Residue replacements in a minibinder against a nucleotidyltransferase domain-containing protein

The target was a nucleotidyltransferase domain-containing protein from an Alphaproteobacteria bacterium.

Target sequence: MMVEPNRYEDQPFGLPPLTIDNIRRFLMGWPEIERIEIFGSRAMGNYRYNSDIDICVWGEAIDPDLFSRIRSGLQDLPIPYKIDVVQYETISHPPFKAHIDEHGVDFFKALKMGRGE

Starting binder sequence: QDEDDRDFFKRIERKAQRILETGPNKRETLERFLEAFEEDFEAAGDLPPEVRERFDNLREFIKSLIENL

Here is the predicted structure of the unmutated complex.
């Protein structure tokens, strides 16, 4: 069943610019993060207007306490979306890692392409 | 489908209330949240009337929280 068109179809991950900017600014504040990918429906293009934002972070220097602070900060952003966060190095389930390897989209790279390149 | 939409709106309401309860800079944070919510409201497009009513009601709720600060 079709629910509704997403008016931000030409935007990265189908997300409004202010939502993207909130996420970008927060993540740039953590030098321990080496790489960030969006995965799940927003990376695959089969999202709905209310779909979660699934984020995978990489960082050898990210210990569990630091990860918990990163995750909590993302979840507390003043945006209406639920953000699910995982750390790549701590994923022990091989099919889940393979899913991110296959479908994950580099967050910052996608933002550059979404600027009309 | 209906349950996913209800969870979405409940989460938005709870987040607005949490900002009132726990955050410093409550007014600024709620104003930023409202702005992002209004962008999401515009992104929703041609929604069923019932869903659009929920967006409208929640928008007015958030505005009232800001006005009562």
């Amino acid at each position: 069943m079709m629910v509704e068109p997403n008016r931000y179809e030409d935007q990265p991950f189908g997300l409004p610019p202010l939502t993207i900017d909130n996420i970008r600014r927060f993540l740039m504040g953590w030098p321990e993060i080496e790489r960030i990918e969006i995965f799940g429906s927003r990376a695959m293009g089969n999202y709905r207007y209310n779909s979660d934002i699934d984020i995978c972070v990489w960082g050898e220097a990210i210990d569990p306490d630091l990860f918990s602070r990163i995750r909590s900060g993302l979840q507390d952003l003043p945006i209406p979306y639920k953000i699910d966060v995982v750390q790549y190095e701590t994923i022990s389930h091989p099919p889940f890692k393979a899913h991110i390897d296959e479908h994950g989209v580099d967050f910052f790279k996608a933002l550059k392409m979404g600027r009309g390149e | 489908q209906d349950e996913d939409d209800r969870d979405f709106f409940k989460r938005i309401e709870r987040k607005a209330q949490r900002i009132l309860e726990t955050g410093p800079n409550k007014r600024e944070t709620l104003e930023r949240f409202l702005e992002a919510f209004e962008e999401d409201f515009e992104a929703a497009g041609d929604l069923p009337p019932e869903v659009r009513e929920r967006f409208d009601n929640l928008r007015e709720f958030i505005k009232s929280l800001i006005e009562n600060l």

All structures and binding effects described here were computed, and would need to be confirmed by experiment.

With I12E in the binder's first helix and F55G in its third, predicted binding went down. I12 had rested against target P80 and F55 against target Y49, whereas the variant could not be placed reliably on the target. Loss of hydrophobic contact was a likely cause, though the two replacements were not tested separately.

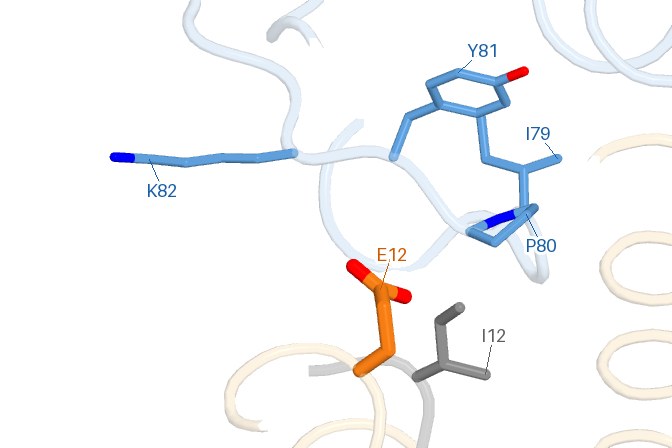
I12E beside target I79, P80, Y81 and K82, with the old side chain in gray, the new one in orange and target residues in blue. Each close-up shows one of several predicted models, with close polar atoms joined by dashes; a bond that most other predictions lack is treated as absent in the text.

The E21K variant was predicted to keep about the affinity of the starting design. Neither side chain at this first-helix position held a contact with the target, which probably explained why reversing the charge mattered little. A backbone hydrogen bond between binder E42 and target R7 disappeared, and the replacement was not kept.

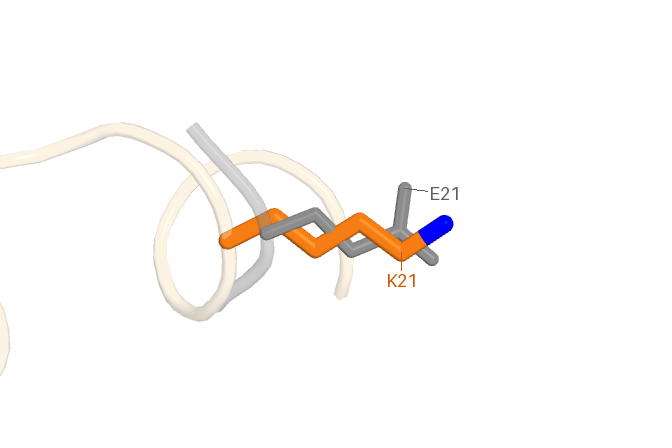
E21K, with no target residue near enough to be drawn.

The computed outcome of K15A was a loss of binding. From the first helix, K15 had hydrogen bonded to the backbone of target Q75, L77 and I79, where a helix gives way to a loop. A lysine amino group suits exposed backbone carbonyls, and alanine offers no substitute. The variant had no dependable binding geometry, suggesting that K15 helped to anchor the binder.

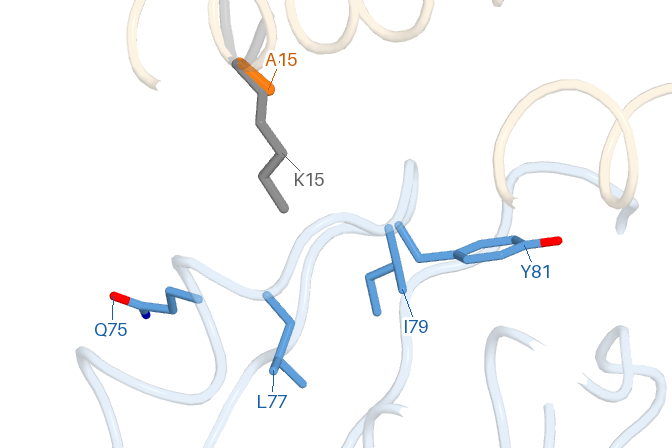
K15A laid onto the earlier design's pose, with target Q75, L77, I79 and Y81.

With D4E, in the first helix, modelled binding stayed about level. The aspartate had only grazed target R48 and N50, while the longer glutamate formed a salt bridge with R48. Ion pairs open to water often contribute little, which may have applied here. The starting design remained the best so far.

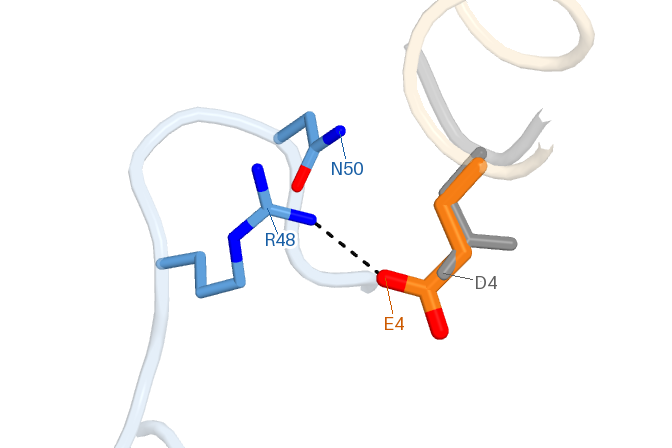
D4E beside target R48 and N50.

The D40F variant was predicted to gain a great deal of affinity. In the second helix, D40 had lain against target P80 and Y81 and hydrogen bonded to Y81. Phenylalanine gave up that bond but reached target Y49 and N50 as well, and this patch of proline and tyrosine rings probably suited a nonpolar group better than a partly buried charge. Binder R11 gained a hydrogen bond to the target P80 backbone and binder E42 a salt bridge with target R7, while binder D5 and F8 lost contacts around target Y49. D40F was carried forward.

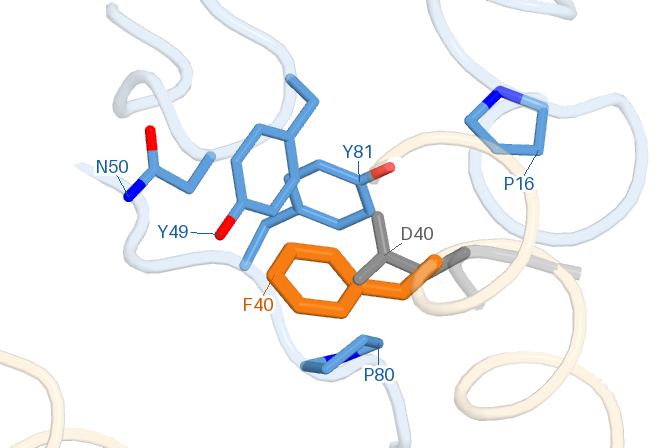
D40F among target P16, Y49, N50, P80 and Y81.

The predicted outcome of D2W with E42Q was weaker binding than in the best design so far. In the first helix, D2 had formed a salt bridge with target R48, and tryptophan found no lasting contact. In the second, E42 had paired with target R7 and hydrogen bonded to target Y8, both of which glutamine only brushed. Losing either acid's pairing with arginine could have been responsible.

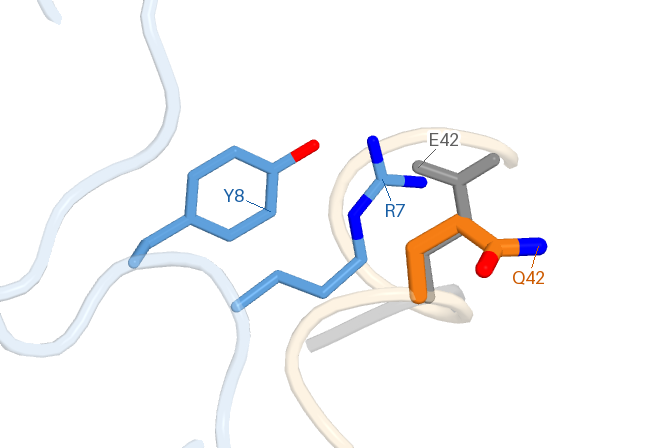
E42Q beside target R7 and Y8.

With E35Q and A43L, both in the second helix, computed binding fell. Position 35 stayed at the fringe of target L18, and leucine added target P16 to alanine's contact with target Y8. Although the first helix gained contacts, binder E42 lost its salt bridge with target R7 and binder A44 left target Y49. These losses may have outweighed the gains.

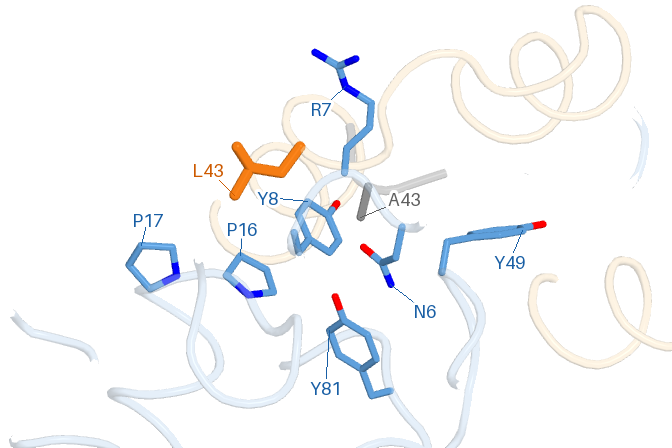
A43L with nearby target residues, including R7, Y8, P16 and Y49.

The variant carrying E42D and A44V in the second helix was expected to lose affinity. The shorter aspartate made only a backbone hydrogen bond with target R7, in place of glutamate's salt bridge to R7 and hydrogen bond to target Y8. Valine met target Y49 as alanine had. Reach may therefore have mattered at position 42, although valine's lower helix preference was another possible cause.

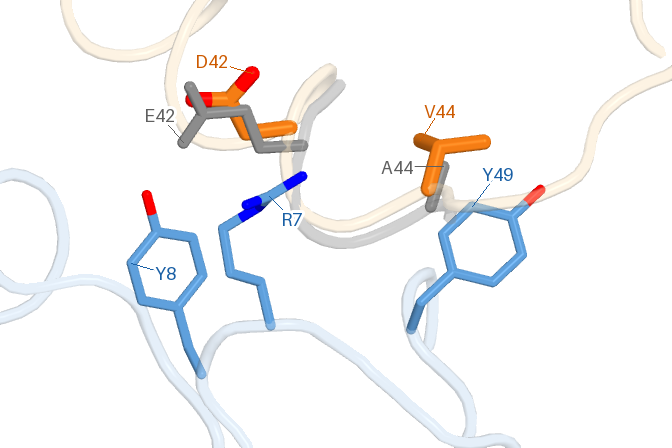
E42D and A44V beside target R7, Y8 and Y49.

The modelled outcome of G45P was no real change in binding. In the loop after the second helix, glycine had made no persistent contact, whereas proline leaned against target Y49. The loop appeared to tolerate the rigid residue without profiting from it, and G45P was not retained.

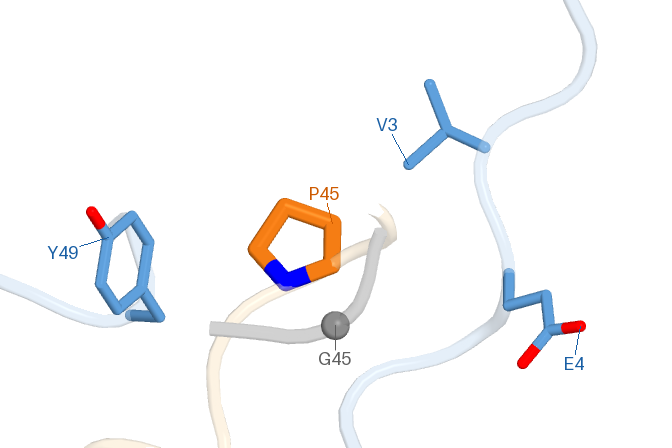
G45P near target V3, E4 and Y49.

With Q1L at the amino terminus and F33E in the second helix, predicted binding dropped sharply. Position 1 lost only a marginal contact with target D52. F33 had covered target P78 and I79, but glutamate met only P78, and binder K15, A36 and F40 each lost a contact too. A charge against this nonpolar loop seemed the likelier cause, though it was not isolated.

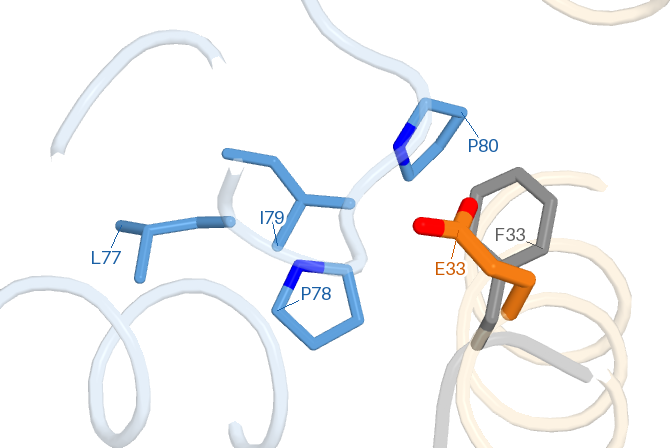
F33E beside target L77, P78, I79 and P80.

The variant combining R11F and F33M was predicted to lose affinity. In the first helix, phenylalanine kept arginine's contact with target K82 and exchanged its hydrogen bond to the target P80 backbone for contact with target Y81. Methionine at position 33 retained target P78 but lost I79, and binder E42 lost its salt bridge with target R7. Poorer coverage of the nonpolar loop was one plausible explanation.

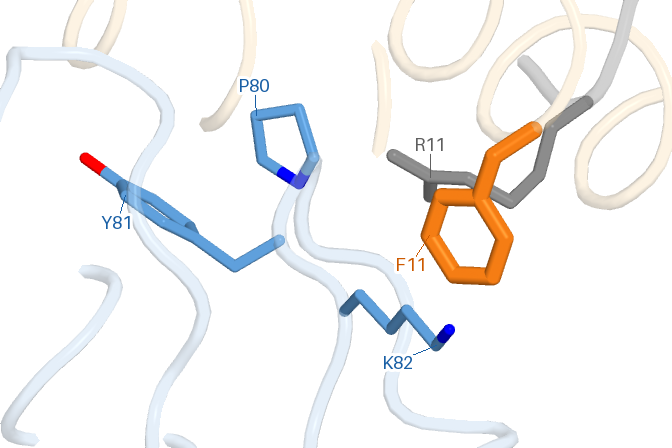
R11F beside target P80, Y81 and K82.

The computed outcome of F8W with R18S, both in the first helix, was a loss of binding. Tryptophan kept phenylalanine's contact with target P80, added target N50 and hydrogen bonded to the P80 backbone, while binder R11 lost its own bond there. Serine gave up arginine's faint contact with target D76, and binder D46 came close to the like-charged target E4. The new bond may thus have been only an exchange, accompanied by some repulsion.

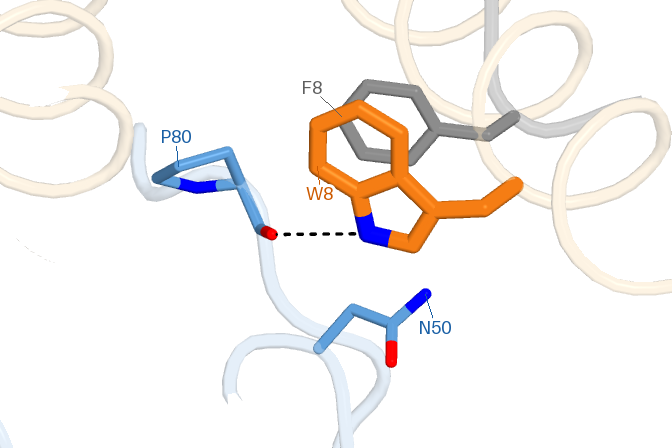
F8W beside target N50 and P80.

With F37E and E42N in the second helix, modelled binding went down steeply. Asparagine only skimmed target R7 and Y8, forfeiting glutamate's salt bridge and hydrogen bond. Position 37 had minimal contact with target P80 before and after, so the contacts did not fully explain the size of the loss. F37 may also have supported the binder's own core.

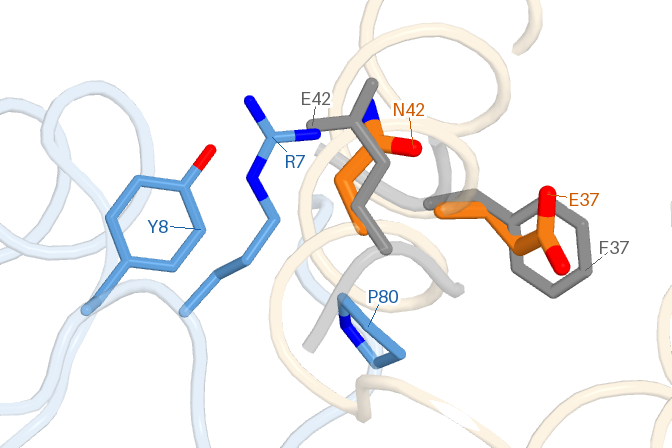
E42N and F37E with target R7, Y8 and P80.

The variant with E39Q and F40V in the second helix was predicted to gain affinity. Glutamine preserved glutamate's contacts with target Y8, P16 and L18, including the hydrogen bond to the L18 backbone. Valine kept target Y49, P80 and Y81 but released N50, while binder F8 regained target Y49 and N50 and binder D5 its hydrogen bond to Y49. Binder R11 and A36 each lost a contact. Removing a charge beside nonpolar residues may have helped, as may making room for F8. Both replacements were carried forward.

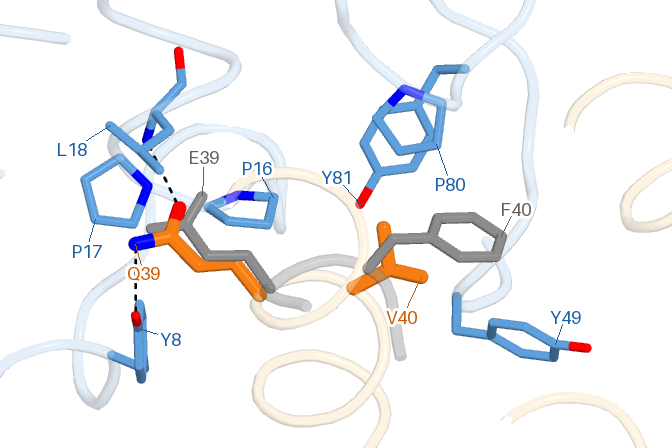
E39Q and F40V among target Y8, P16, P17, L18, Y49, P80 and Y81.

The predicted outcome of A36L was a large loss of binding relative to the new best design so far. From the second helix, alanine had lightly touched target L18, P78, I79 and P80. Leucine pressed against L18, I79 and P80, but binder F8 lost target P80 and binder Q39 its hydrogen bond to the target L18 backbone. The site appeared too tight to take a larger side chain without disturbing other contacts.

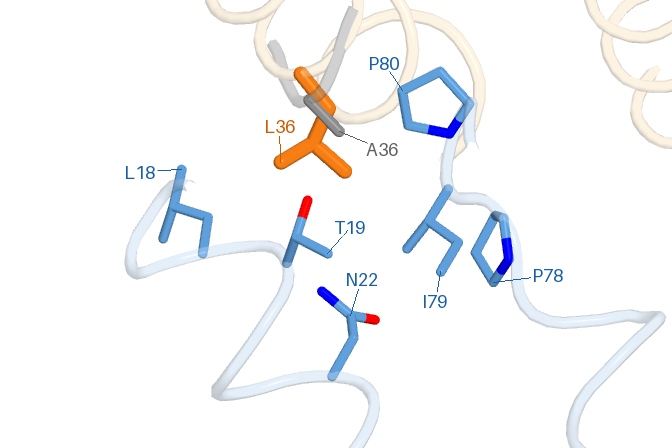
A36L among target L18, T19, N22, P78, I79 and P80.

With A36K and A44G, computed binding declined. Lysine lay against target L18, I79 and P80 and hydrogen bonded to target N22 and the P78 backbone, yet binder F8 lost target Y49 and P80. Glycine loosened the contact that A44 had made with target Y49. Crowding at position 36 was again plausible, as was a less stable helix end.

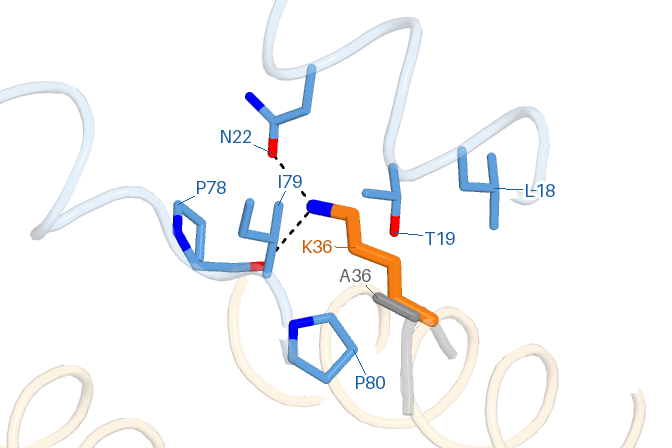
A36K among target L18, T19, N22, P78, I79 and P80.

The variant carrying Q39E and V40P was expected to lose much of its affinity. Position 39 kept target Y8 but lost P16 and L18, and position 40 kept target Y81 but lost Y49 and P80. Since glutamate had made the missing position 39 contacts in earlier designs, distortion of the second helix by proline was the more probable cause.

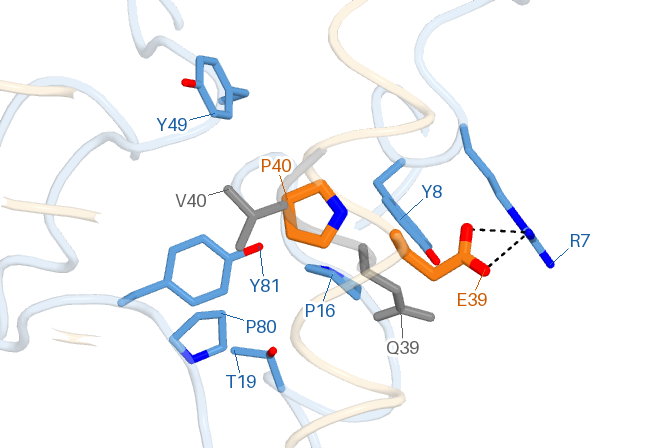
Q39E and V40P with nearby target residues, including Y8, P16, Y49, P80 and Y81.

The modelled outcome of F33Y with A36E was a large loss of binding. Tyrosine covered target P78, I79 and P80 as phenylalanine had. Glutamate reached target L18, T19 and I79 and hydrogen bonded to T19 and N22, but binder Q39 lost its bond to the target L18 backbone. The resemblance to A36L suggested crowding, although a cost from the tyrosine hydroxyl could not be excluded.

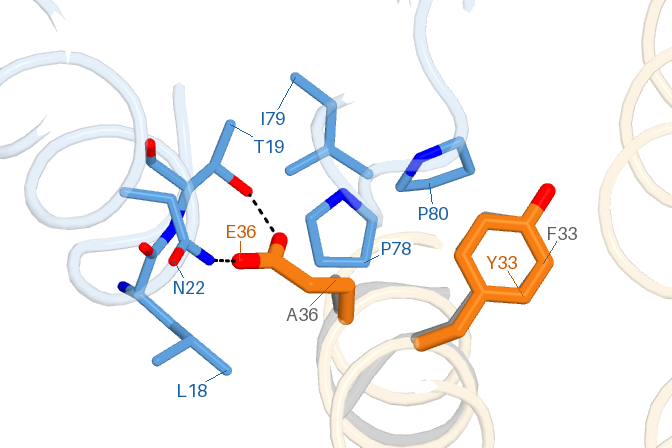
A36E and F33Y among target L18, T19, N22, P78, I79 and P80.

With R11F and A43Y, predicted binding went up. A43 had scarcely reached target P16, whereas tyrosine spread across target R7, Y8, Q11, P16 and P17. Phenylalanine at position 11 added target Y81 and removed a positive charge beside target K82. Binder D4, D5 and R32 gained contacts, while binder F8, Q39 and E42 each lost one. The broad reach of Y43 was a plausible source of the gain, but neither replacement was tested alone. Both were kept.

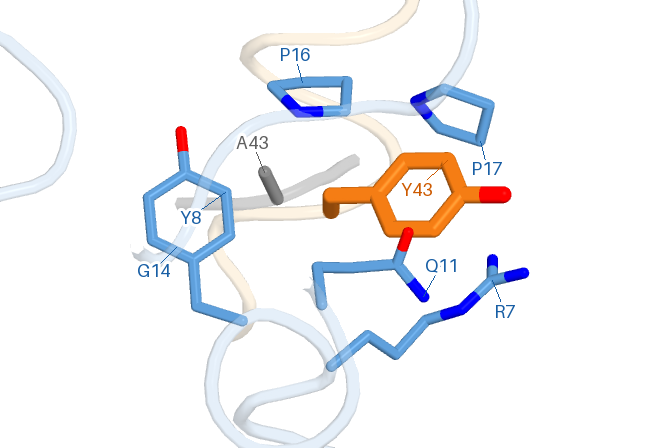
A43Y among target R7, Y8, Q11, G14, P16 and P17.

This variant was the best design overall, differing from the start by R11F, E39Q, D40V and A43Y. Its interface was modelled with confidence, and its predicted binding was far better than that of the starting design.

Final binder sequence: QDEDDRDFFKFIERKAQRILETGPNKRETLERFLEAFEQVFEYAGDLPPEVRERFDNLREFIKSLIENL

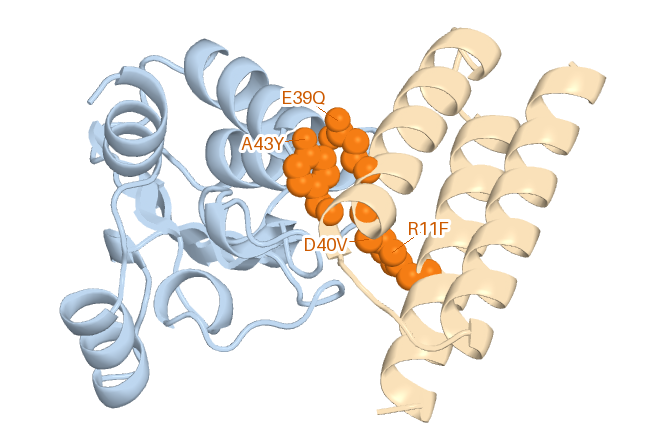
The whole final complex, with the target in pale blue, the binder in pale orange and the side chains that differ from the start as orange spheres.

Overall, the predictions favored nonpolar coverage of target Y49 and the target loop from P78 to Y81, supplied mainly by binder F8, F11, I12, F33, F37, V40 and A44. The clearest gain came from exchanging the acid at binder position 40 for a hydrophobic residue. Near target P16, they favored a neutral glutamine at binder position 39, bonded to the target L18 backbone, and tyrosine at 43, although each arrived with a second replacement. The favored polar contacts were a lysine at binder position 15 for the backbone of target Q75, L77 and I79, a glutamate at 42 for target R7, and acids early in the first helix for target R48.

The predictions also favored keeping binder position 36 as small as alanine, since every larger residue tried there added contacts in a variant that fared worse. On the evidence of paired replacements, they disfavored acids at binder positions 12, 33 and 37, proline at 40, and shorter or neutral substitutes for glutamate at 42.